# Interface mutations in a minibinder against a Chryseobacterium TetR-type protein

The target was an HTH tetR-type domain-containing protein from Chryseobacterium, with the sequence: MARNVEFSEERAIDKAMEVFWTNGYTATSMRDLTDAMRINSSSLYNTIGDKHTLFIRCLEKYTEQRQQRFLELTQGQASALEQLKDLIKVVTLSIDQTPAACMAIKASFEMAERDPQIHSILKTDAEFSYNQVRGLLERAIAEGQLHNDLDMEATAHYIVNSFTGWYEMYILNKDKKQIQKMGDFLIKTLL

The starting design was a 64-residue minibinder: MSEEEREELFEEAYSAILRRLGKNNDLAVALLAYRMLRKAMDKGGENFPERAERIFEYLEELVR

The site was largely helical. The binder's second helix lay against a hydrophobic patch formed by target Phe70, Leu73, Leu87, Val90 and Val91, with Arg69 and Asp86 offering charged partners. Its first helix met target Leu93, Ser94 and Gln97, while the connecting loop and third helix added further contacts.

All structures were computer models, and all effects on binding were predicted from them rather than measured. Each candidate was made from, and compared with, the incumbent, the best design up to that point.

## L31E

Binder Leu31, in the second helix, rested against target Thr74, Asp86 and Val90. With glutamate in its place, the candidate ranked far lower than the starting design. No reliable binding arrangement emerged, plausibly because a negative charge had been placed beside the target's acidic Asp86 and nonpolar Val90.

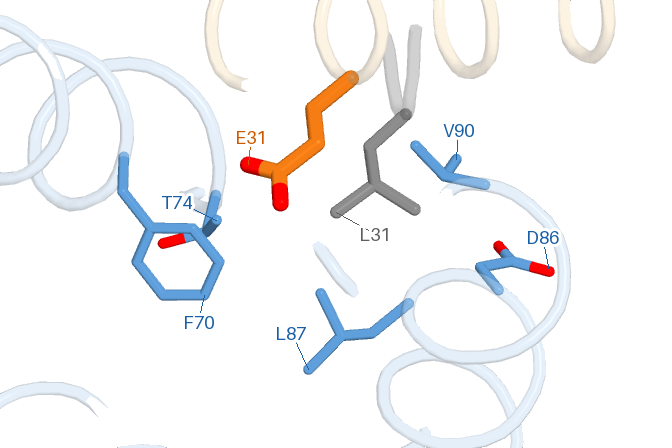
L31E beside target Thr74, Asp86 and Val90, with the old side chain in gray, the new in orange and target residues in blue. Here and below, any dashes link polar atoms that lie close in one sampled model; the text counts only contacts that most of the models share.

## L27N and L62M

Binder Leu27, in the second helix, contacted target Leu87 and Val91, while binder Leu62, in the third, met target Leu73. The double mutant underperformed severely in silico. Methionine kept the Leu73 contact, but asparagine only grazed target Phe70. Lost hydrophobic packing at position 27 was the likelier cause, although the mutations were not separated.

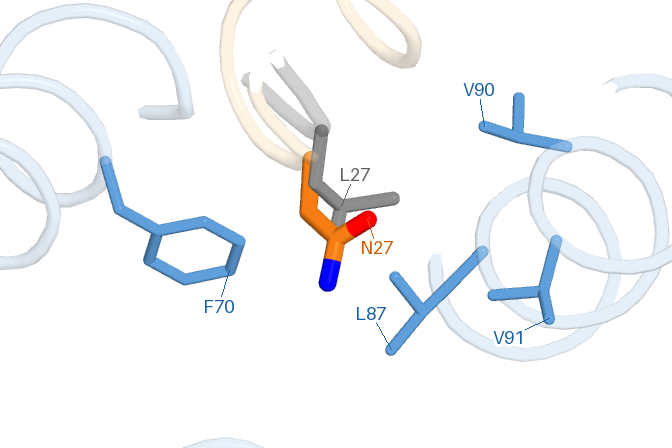
L27N near target Phe70, Leu87, Val90 and Val91.

## K23M and L27I

Lys23 in the binder's loop formed a salt bridge with target Glu18, and binder Leu27 lay against target Leu87 and Val91. Mutating both was predicted to be helpful, and this candidate became the incumbent. Methionine settled against target Glu18, Trp21 and Pro99, while isoleucine added target Phe70 and Val90 to leucine's partners. Broader nonpolar contact at either position could have explained the gain.

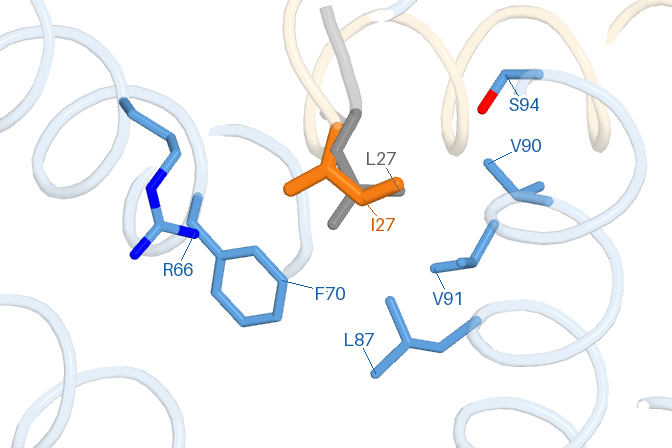
L27I among target Phe70, Leu87, Val90 and Val91.

## Y14F

Tyr14, in the binder's first helix, leaned on target Leu93. The phenylalanine candidate outperformed the incumbent in silico, so Y14F was carried forward with K23M and L27I. The ring now touched target Ser94 as well as Leu93. Removing the hydroxyl may have let it sit more snugly, without the cost of partly burying a polar group.

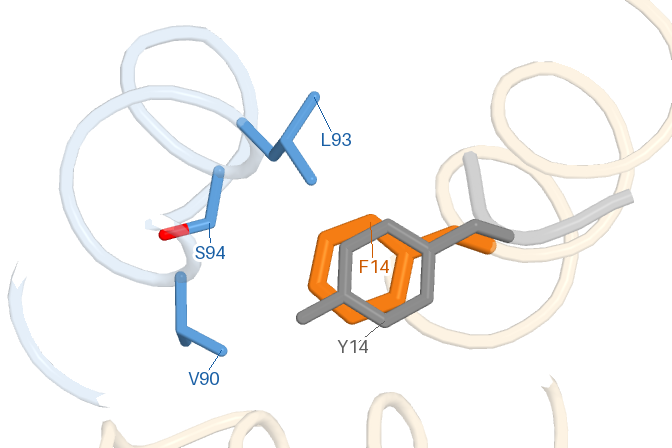
Y14F beside target Val90, Leu93 and Ser94.

## E11Q, L31I and Y58D

Glu11, in the binder's first helix, touched target Leu93, paired with Lys177 and hydrogen-bonded to Gln180. Binder Leu31 met target Asp86 and Val90, whereas binder Tyr58, in the third helix, had no persistent target partner. Together the mutations were predicted to be harmless, and the incumbent stayed. Glutamine kept only Leu93, isoleucine contacted target Thr74, Leu87 and Val90, and aspartate remained unengaged.

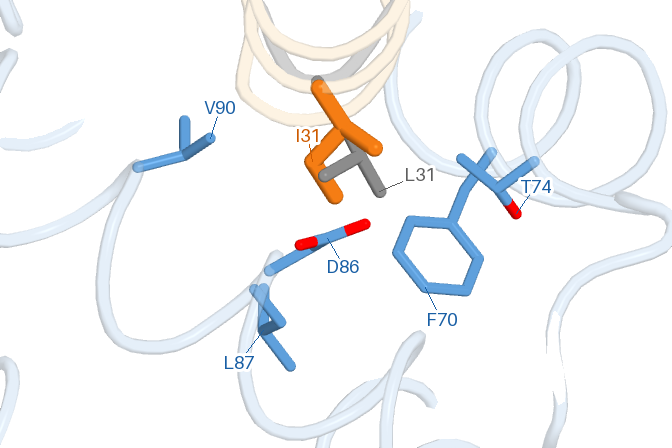
L31I near target Thr74, Asp86, Leu87 and Val90.

## L31R

Arginine replaced binder Leu31, the neighbour of target Asp86 and Val90. This candidate ranked far lower. Although the new side chain reached target Phe70, Thr74, Leu87 and Val90, the salt bridge from binder Arg35 to target Asp86 disappeared. The extra reach probably could not repay both that loss and the placement of a charge in hydrophobic surroundings.

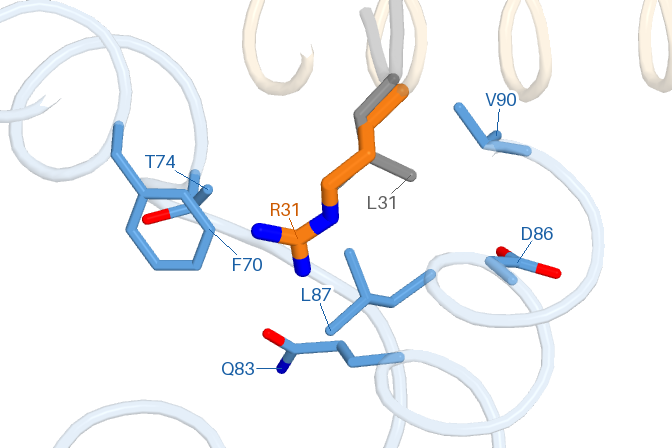
L31R among target Phe70, Thr74, Asp86, Leu87 and Val90.

## L31I

Binder Leu31, against target Asp86 and Val90, was next changed to isoleucine alone. The candidate ranked about level with the incumbent and was not adopted. Isoleucine again met target Thr74, Leu87 and Val90, suggesting that this position accepted different branching provided the side chain stayed hydrophobic and similar in size.

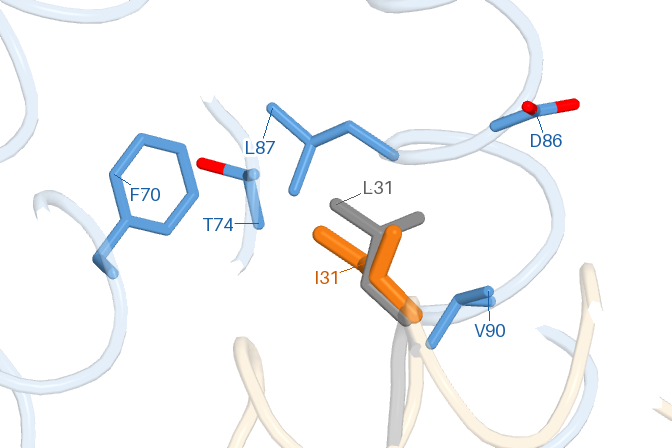
L31I with target Phe70, Thr74, Leu87 and Val90.

## Y34L

Tyr34, in the binder's second helix, spanned target Asp86, Lys89, Val90 and Leu93. Substituting leucine was predicted to be very harmful. The binder could no longer be placed with confidence, which suggested that a smaller aliphatic group could not replace a broad ring across this partly charged, partly nonpolar surface.

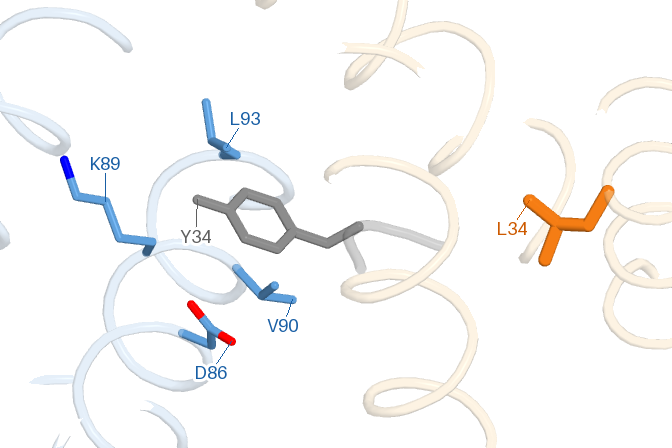
Y34L laid onto the incumbent's pose, beside target Asp86, Lys89, Val90 and Leu93.

## E11R, A30D and L31K

Binder Glu11 engaged target Leu93, Lys177 and Gln180. In the binder's second helix, Ala30 brushed target Val90, and Leu31 met target Asp86 and Val90. The triple mutant underperformed by a wide margin in silico and yielded no dependable complex. Charges near Val90 were a plausible cause, consistent with L31E and L31R, although the charge reversal near Lys177 may also have contributed.

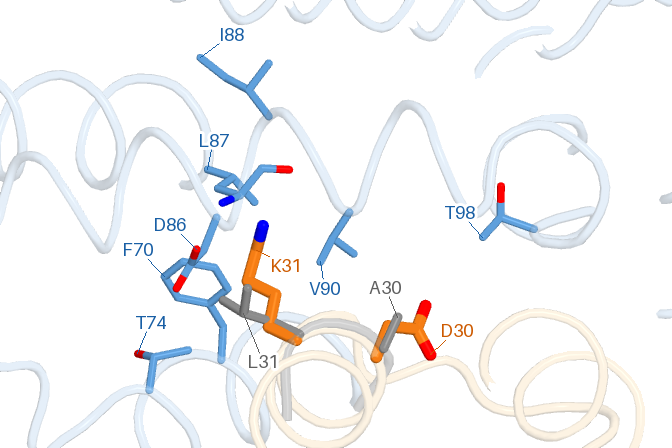
L31K and A30D superimposed on the incumbent's pose, near target Phe70, Asp86, Leu87 and Val90.

## N25L, A30Y and Y34Q

Asn25 in the binder's loop hydrogen-bonded to the backbone of target Gln97. Binder Ala30 lightly touched target Val90, and binder Tyr34 covered target Asp86, Lys89, Val90 and Leu93. With all three mutated, the design ranked far lower, and its placement became uncertain. Losing the ring at position 34 may have sufficed, but crowding at position 30 or the missing hydrogen bond could not be excluded.

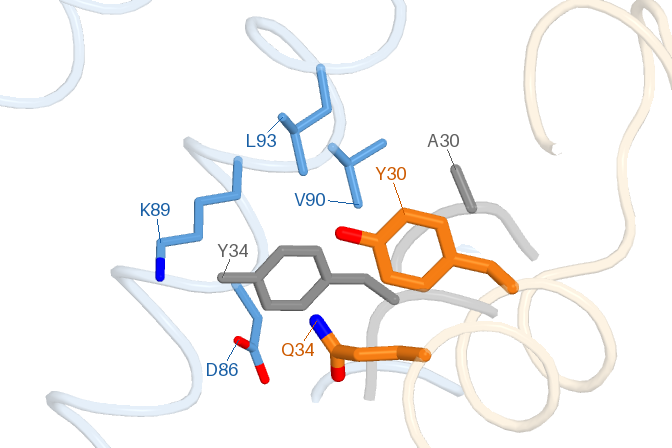
Y34Q and A30Y with target Asp86, Lys89, Val90 and Leu93.

## E11Q

This mutation removed the charge of binder Glu11, which contacted target Leu93, Lys177 and Gln180. It was predicted to be harmless, leaving the incumbent in place. Glutamine retained the packing against Leu93 but neither polar interaction. The Lys177 salt bridge therefore seemed dispensable, as ion pairs often are when water competes for them.

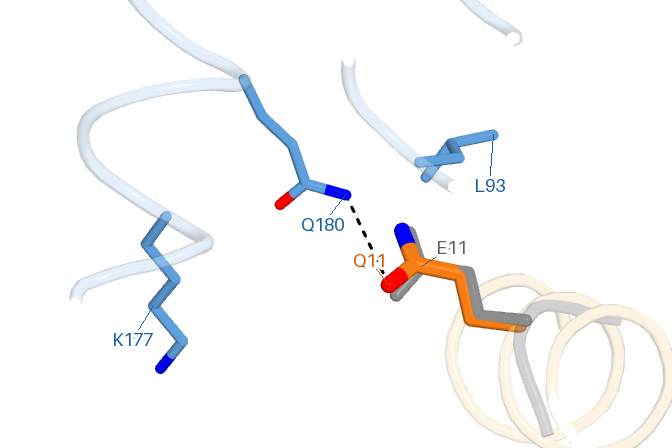
E11Q beside target Leu93, Lys177 and Gln180.

## F14W

Binder Phe14 sat against target Leu93 and Ser94. Enlarging it to tryptophan was predicted to be strongly harmful. The new ring kept both partners, but binder Leu18 lost target Ser94, and binder Ile27 lost target Arg66 and Leu87. The added bulk probably disturbed neighbouring packing, outweighing a new hydrogen bond from binder Ser15 to target Gln97.

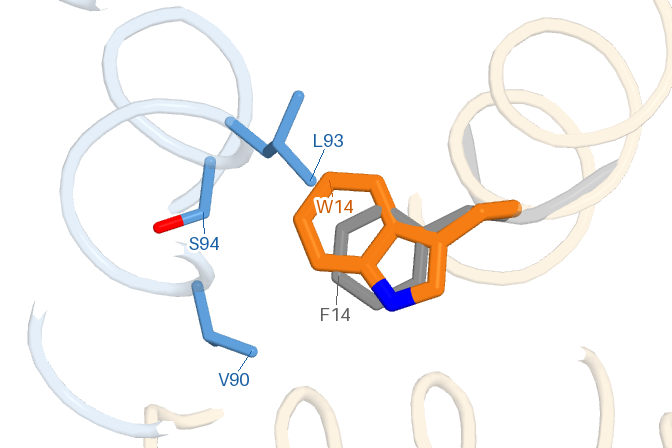
F14W next to target Val90, Leu93 and Ser94.

## A28Q and L31Q

In the binder's second helix, Ala28 faced target Arg69 and Phe70, and Leu31 faced target Asp86 and Val90. The candidate with glutamine at both positions ranked far lower. Binder Gln28 additionally reached target Arg66, and binder Gln31 met target Leu87 and Val90, but the bridge from binder Arg35 to target Asp86 broke. Either bulk at position 28 or polarity at position 31 could have been responsible.

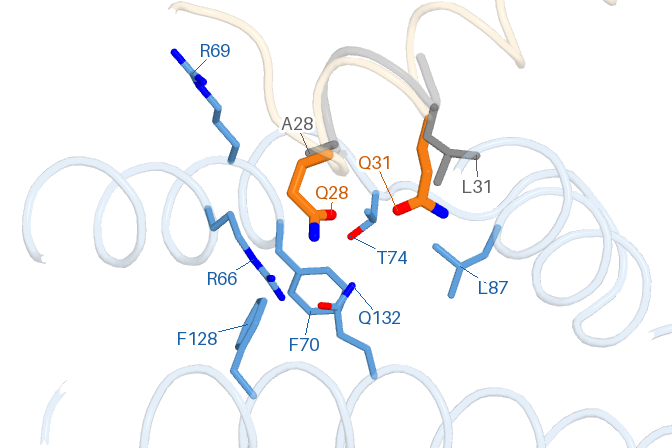
A28Q and L31Q among target Arg66, Arg69, Phe70, Leu87 and Val90.

## E11Q and L31I

This pairing altered binder Glu11, beside target Leu93, Lys177 and Gln180, and binder Leu31, beside target Asp86 and Val90. It roughly matched the incumbent in silico and was not retained. Glutamine held Leu93 and the Gln180 hydrogen bond, while isoleucine touched target Thr74, Leu87 and Val90. Two individually neutral mutations thus remained neutral together.

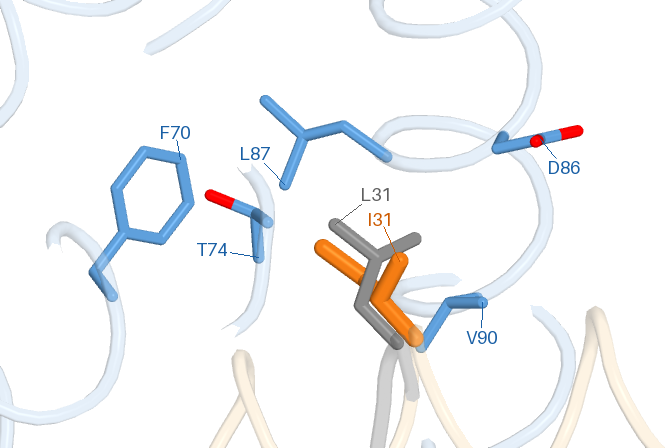
L31I alongside target Thr74, Asp86, Leu87 and Val90.

## E11Q, N25A and A28G

Binder Glu11 contacted target Leu93, Lys177 and Gln180, binder Asn25 bonded to the backbone of target Gln97, and binder Ala28 abutted target Arg69 and Phe70. The triple mutant ranked higher and became the incumbent.

Glutamine kept Leu93 and Gln180, alanine made no lasting target contact, and glycine only skimmed target Phe70 and Leu73. However, binder Ile27 and Leu31 both gained target Phe70, and binder Asp26 gained packing against target Arg69. Smaller side chains may have let their neighbours approach more closely. Since E11Q alone had been neutral, the benefit probably involved N25A, A28G or the combination.

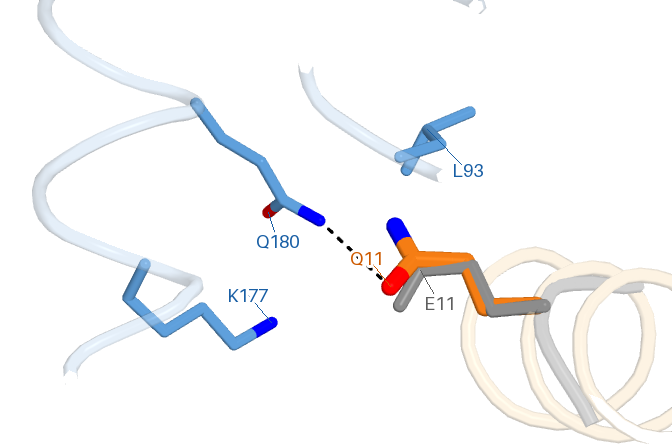
E11Q with target Leu93, Lys177 and Gln180.

## Q11W, R35Q and L62F

Binder Gln11 met target Leu93 and Gln180, and binder Leu62 met target Leu73. Arg35, in the binder's second helix, touched target Gln77 and formed the salt bridge with Asp86. Replacing all three was predicted to be very harmful. Tryptophan lay against target Leu93 and Lys176, glutamine hydrogen-bonded to target Gln83 and Asp86, and phenylalanine scarcely reached target Arg69 and Glu72. Binder Ile27 and Leu31 also lost contacts, so looser central packing may have compounded the missing ion pair.

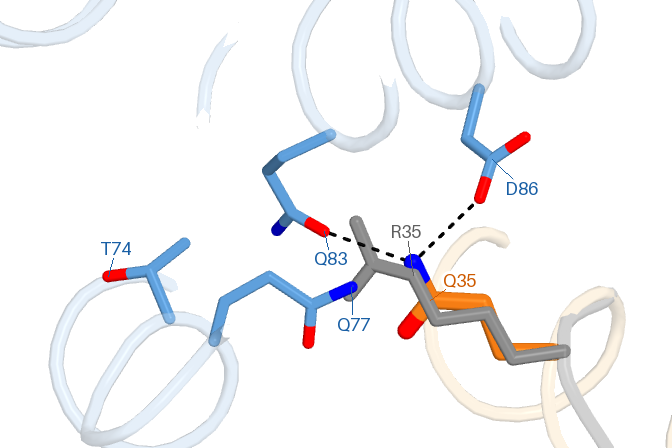
R35Q near target Thr74, Gln77, Gln83 and Asp86.

## F14L, D26L and A30V

Binder Phe14 rested on target Leu93 and Ser94, and binder Ala30 grazed target Val90. Asp26, in the binder's loop, lay against target Arg66 and formed a salt bridge with Arg69. The candidate underperformed heavily in silico, with no trustworthy bound arrangement. Removing an acid beside two arginines, losing a ring and crowding position 30 were all possible causes that could not be distinguished.

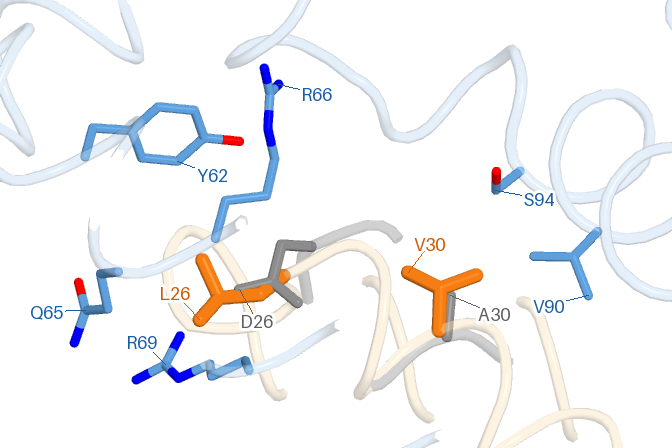
D26L and A30V laid onto the incumbent's pose, near target Arg66, Arg69 and Val90.

## Y34W and R35S

Binder Tyr34 covered target Asp86, Lys89, Val90 and Leu93, while binder Arg35 engaged target Gln77 and Asp86. This candidate ranked lower than the incumbent. Tryptophan preserved tyrosine's partners, whereas serine made no consistent target contact. The lost salt bridge was the more evident explanation, though a cost from the larger ring remained possible.

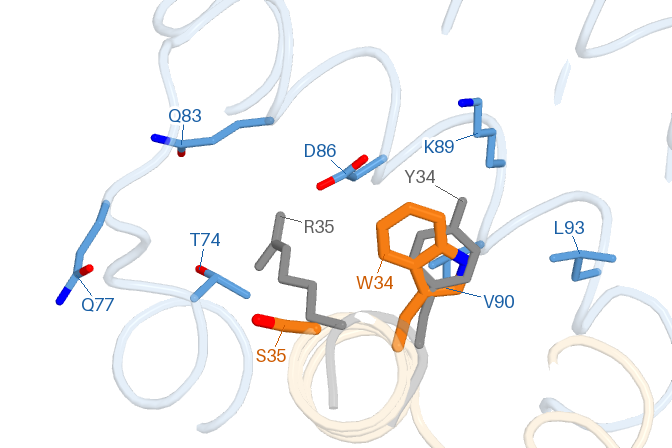
Y34W and R35S beside target Gln77, Asp86, Lys89, Val90 and Leu93.

## The resulting design and the target's preferences

The best design overall carried E11Q, Y14F, K23M, N25A, L27I and A28G: MSEEEREELFQEAFSAILRRLGMNADIGVALLAYRMLRKAMDKGGENFPERAERIFEYLEELVR

It ranked far higher than the starting design, and its interface was predicted with confidence.

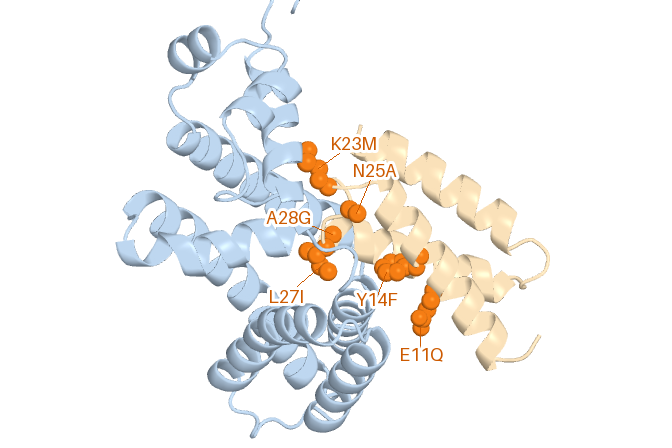
The whole final complex, with the target in pale blue, the binder in pale orange and side chains that differ from the start as orange spheres.

The predictions favored a hydrophobic centre on the binder's second helix, with isoleucine at position 27 and leucine or isoleucine at 31 facing the target patch around Phe70, Leu87 and Val90. They also favored binder Tyr34 across target Asp86, Lys89, Val90 and Leu93, and phenylalanine over tyrosine or tryptophan at binder position 14, against target Leu93 and Ser94.

Other preferences rested on combined mutations and were less certain. These included salt bridges from binder Asp26 to target Arg69 and from binder Arg35 to target Asp86, binder Met23 near target Trp21, and small residues at binder positions 25, 28 and 30. Binder position 11 accepted either glutamate or glutamine.

The predictions argued most directly against charge at binder position 31, a larger ring at 14 and exchanging the ring at 34 for leucine. More tentatively, they disfavored polar side chains at 27 or 31, added bulk at 28 or 30, and removal of either salt bridge.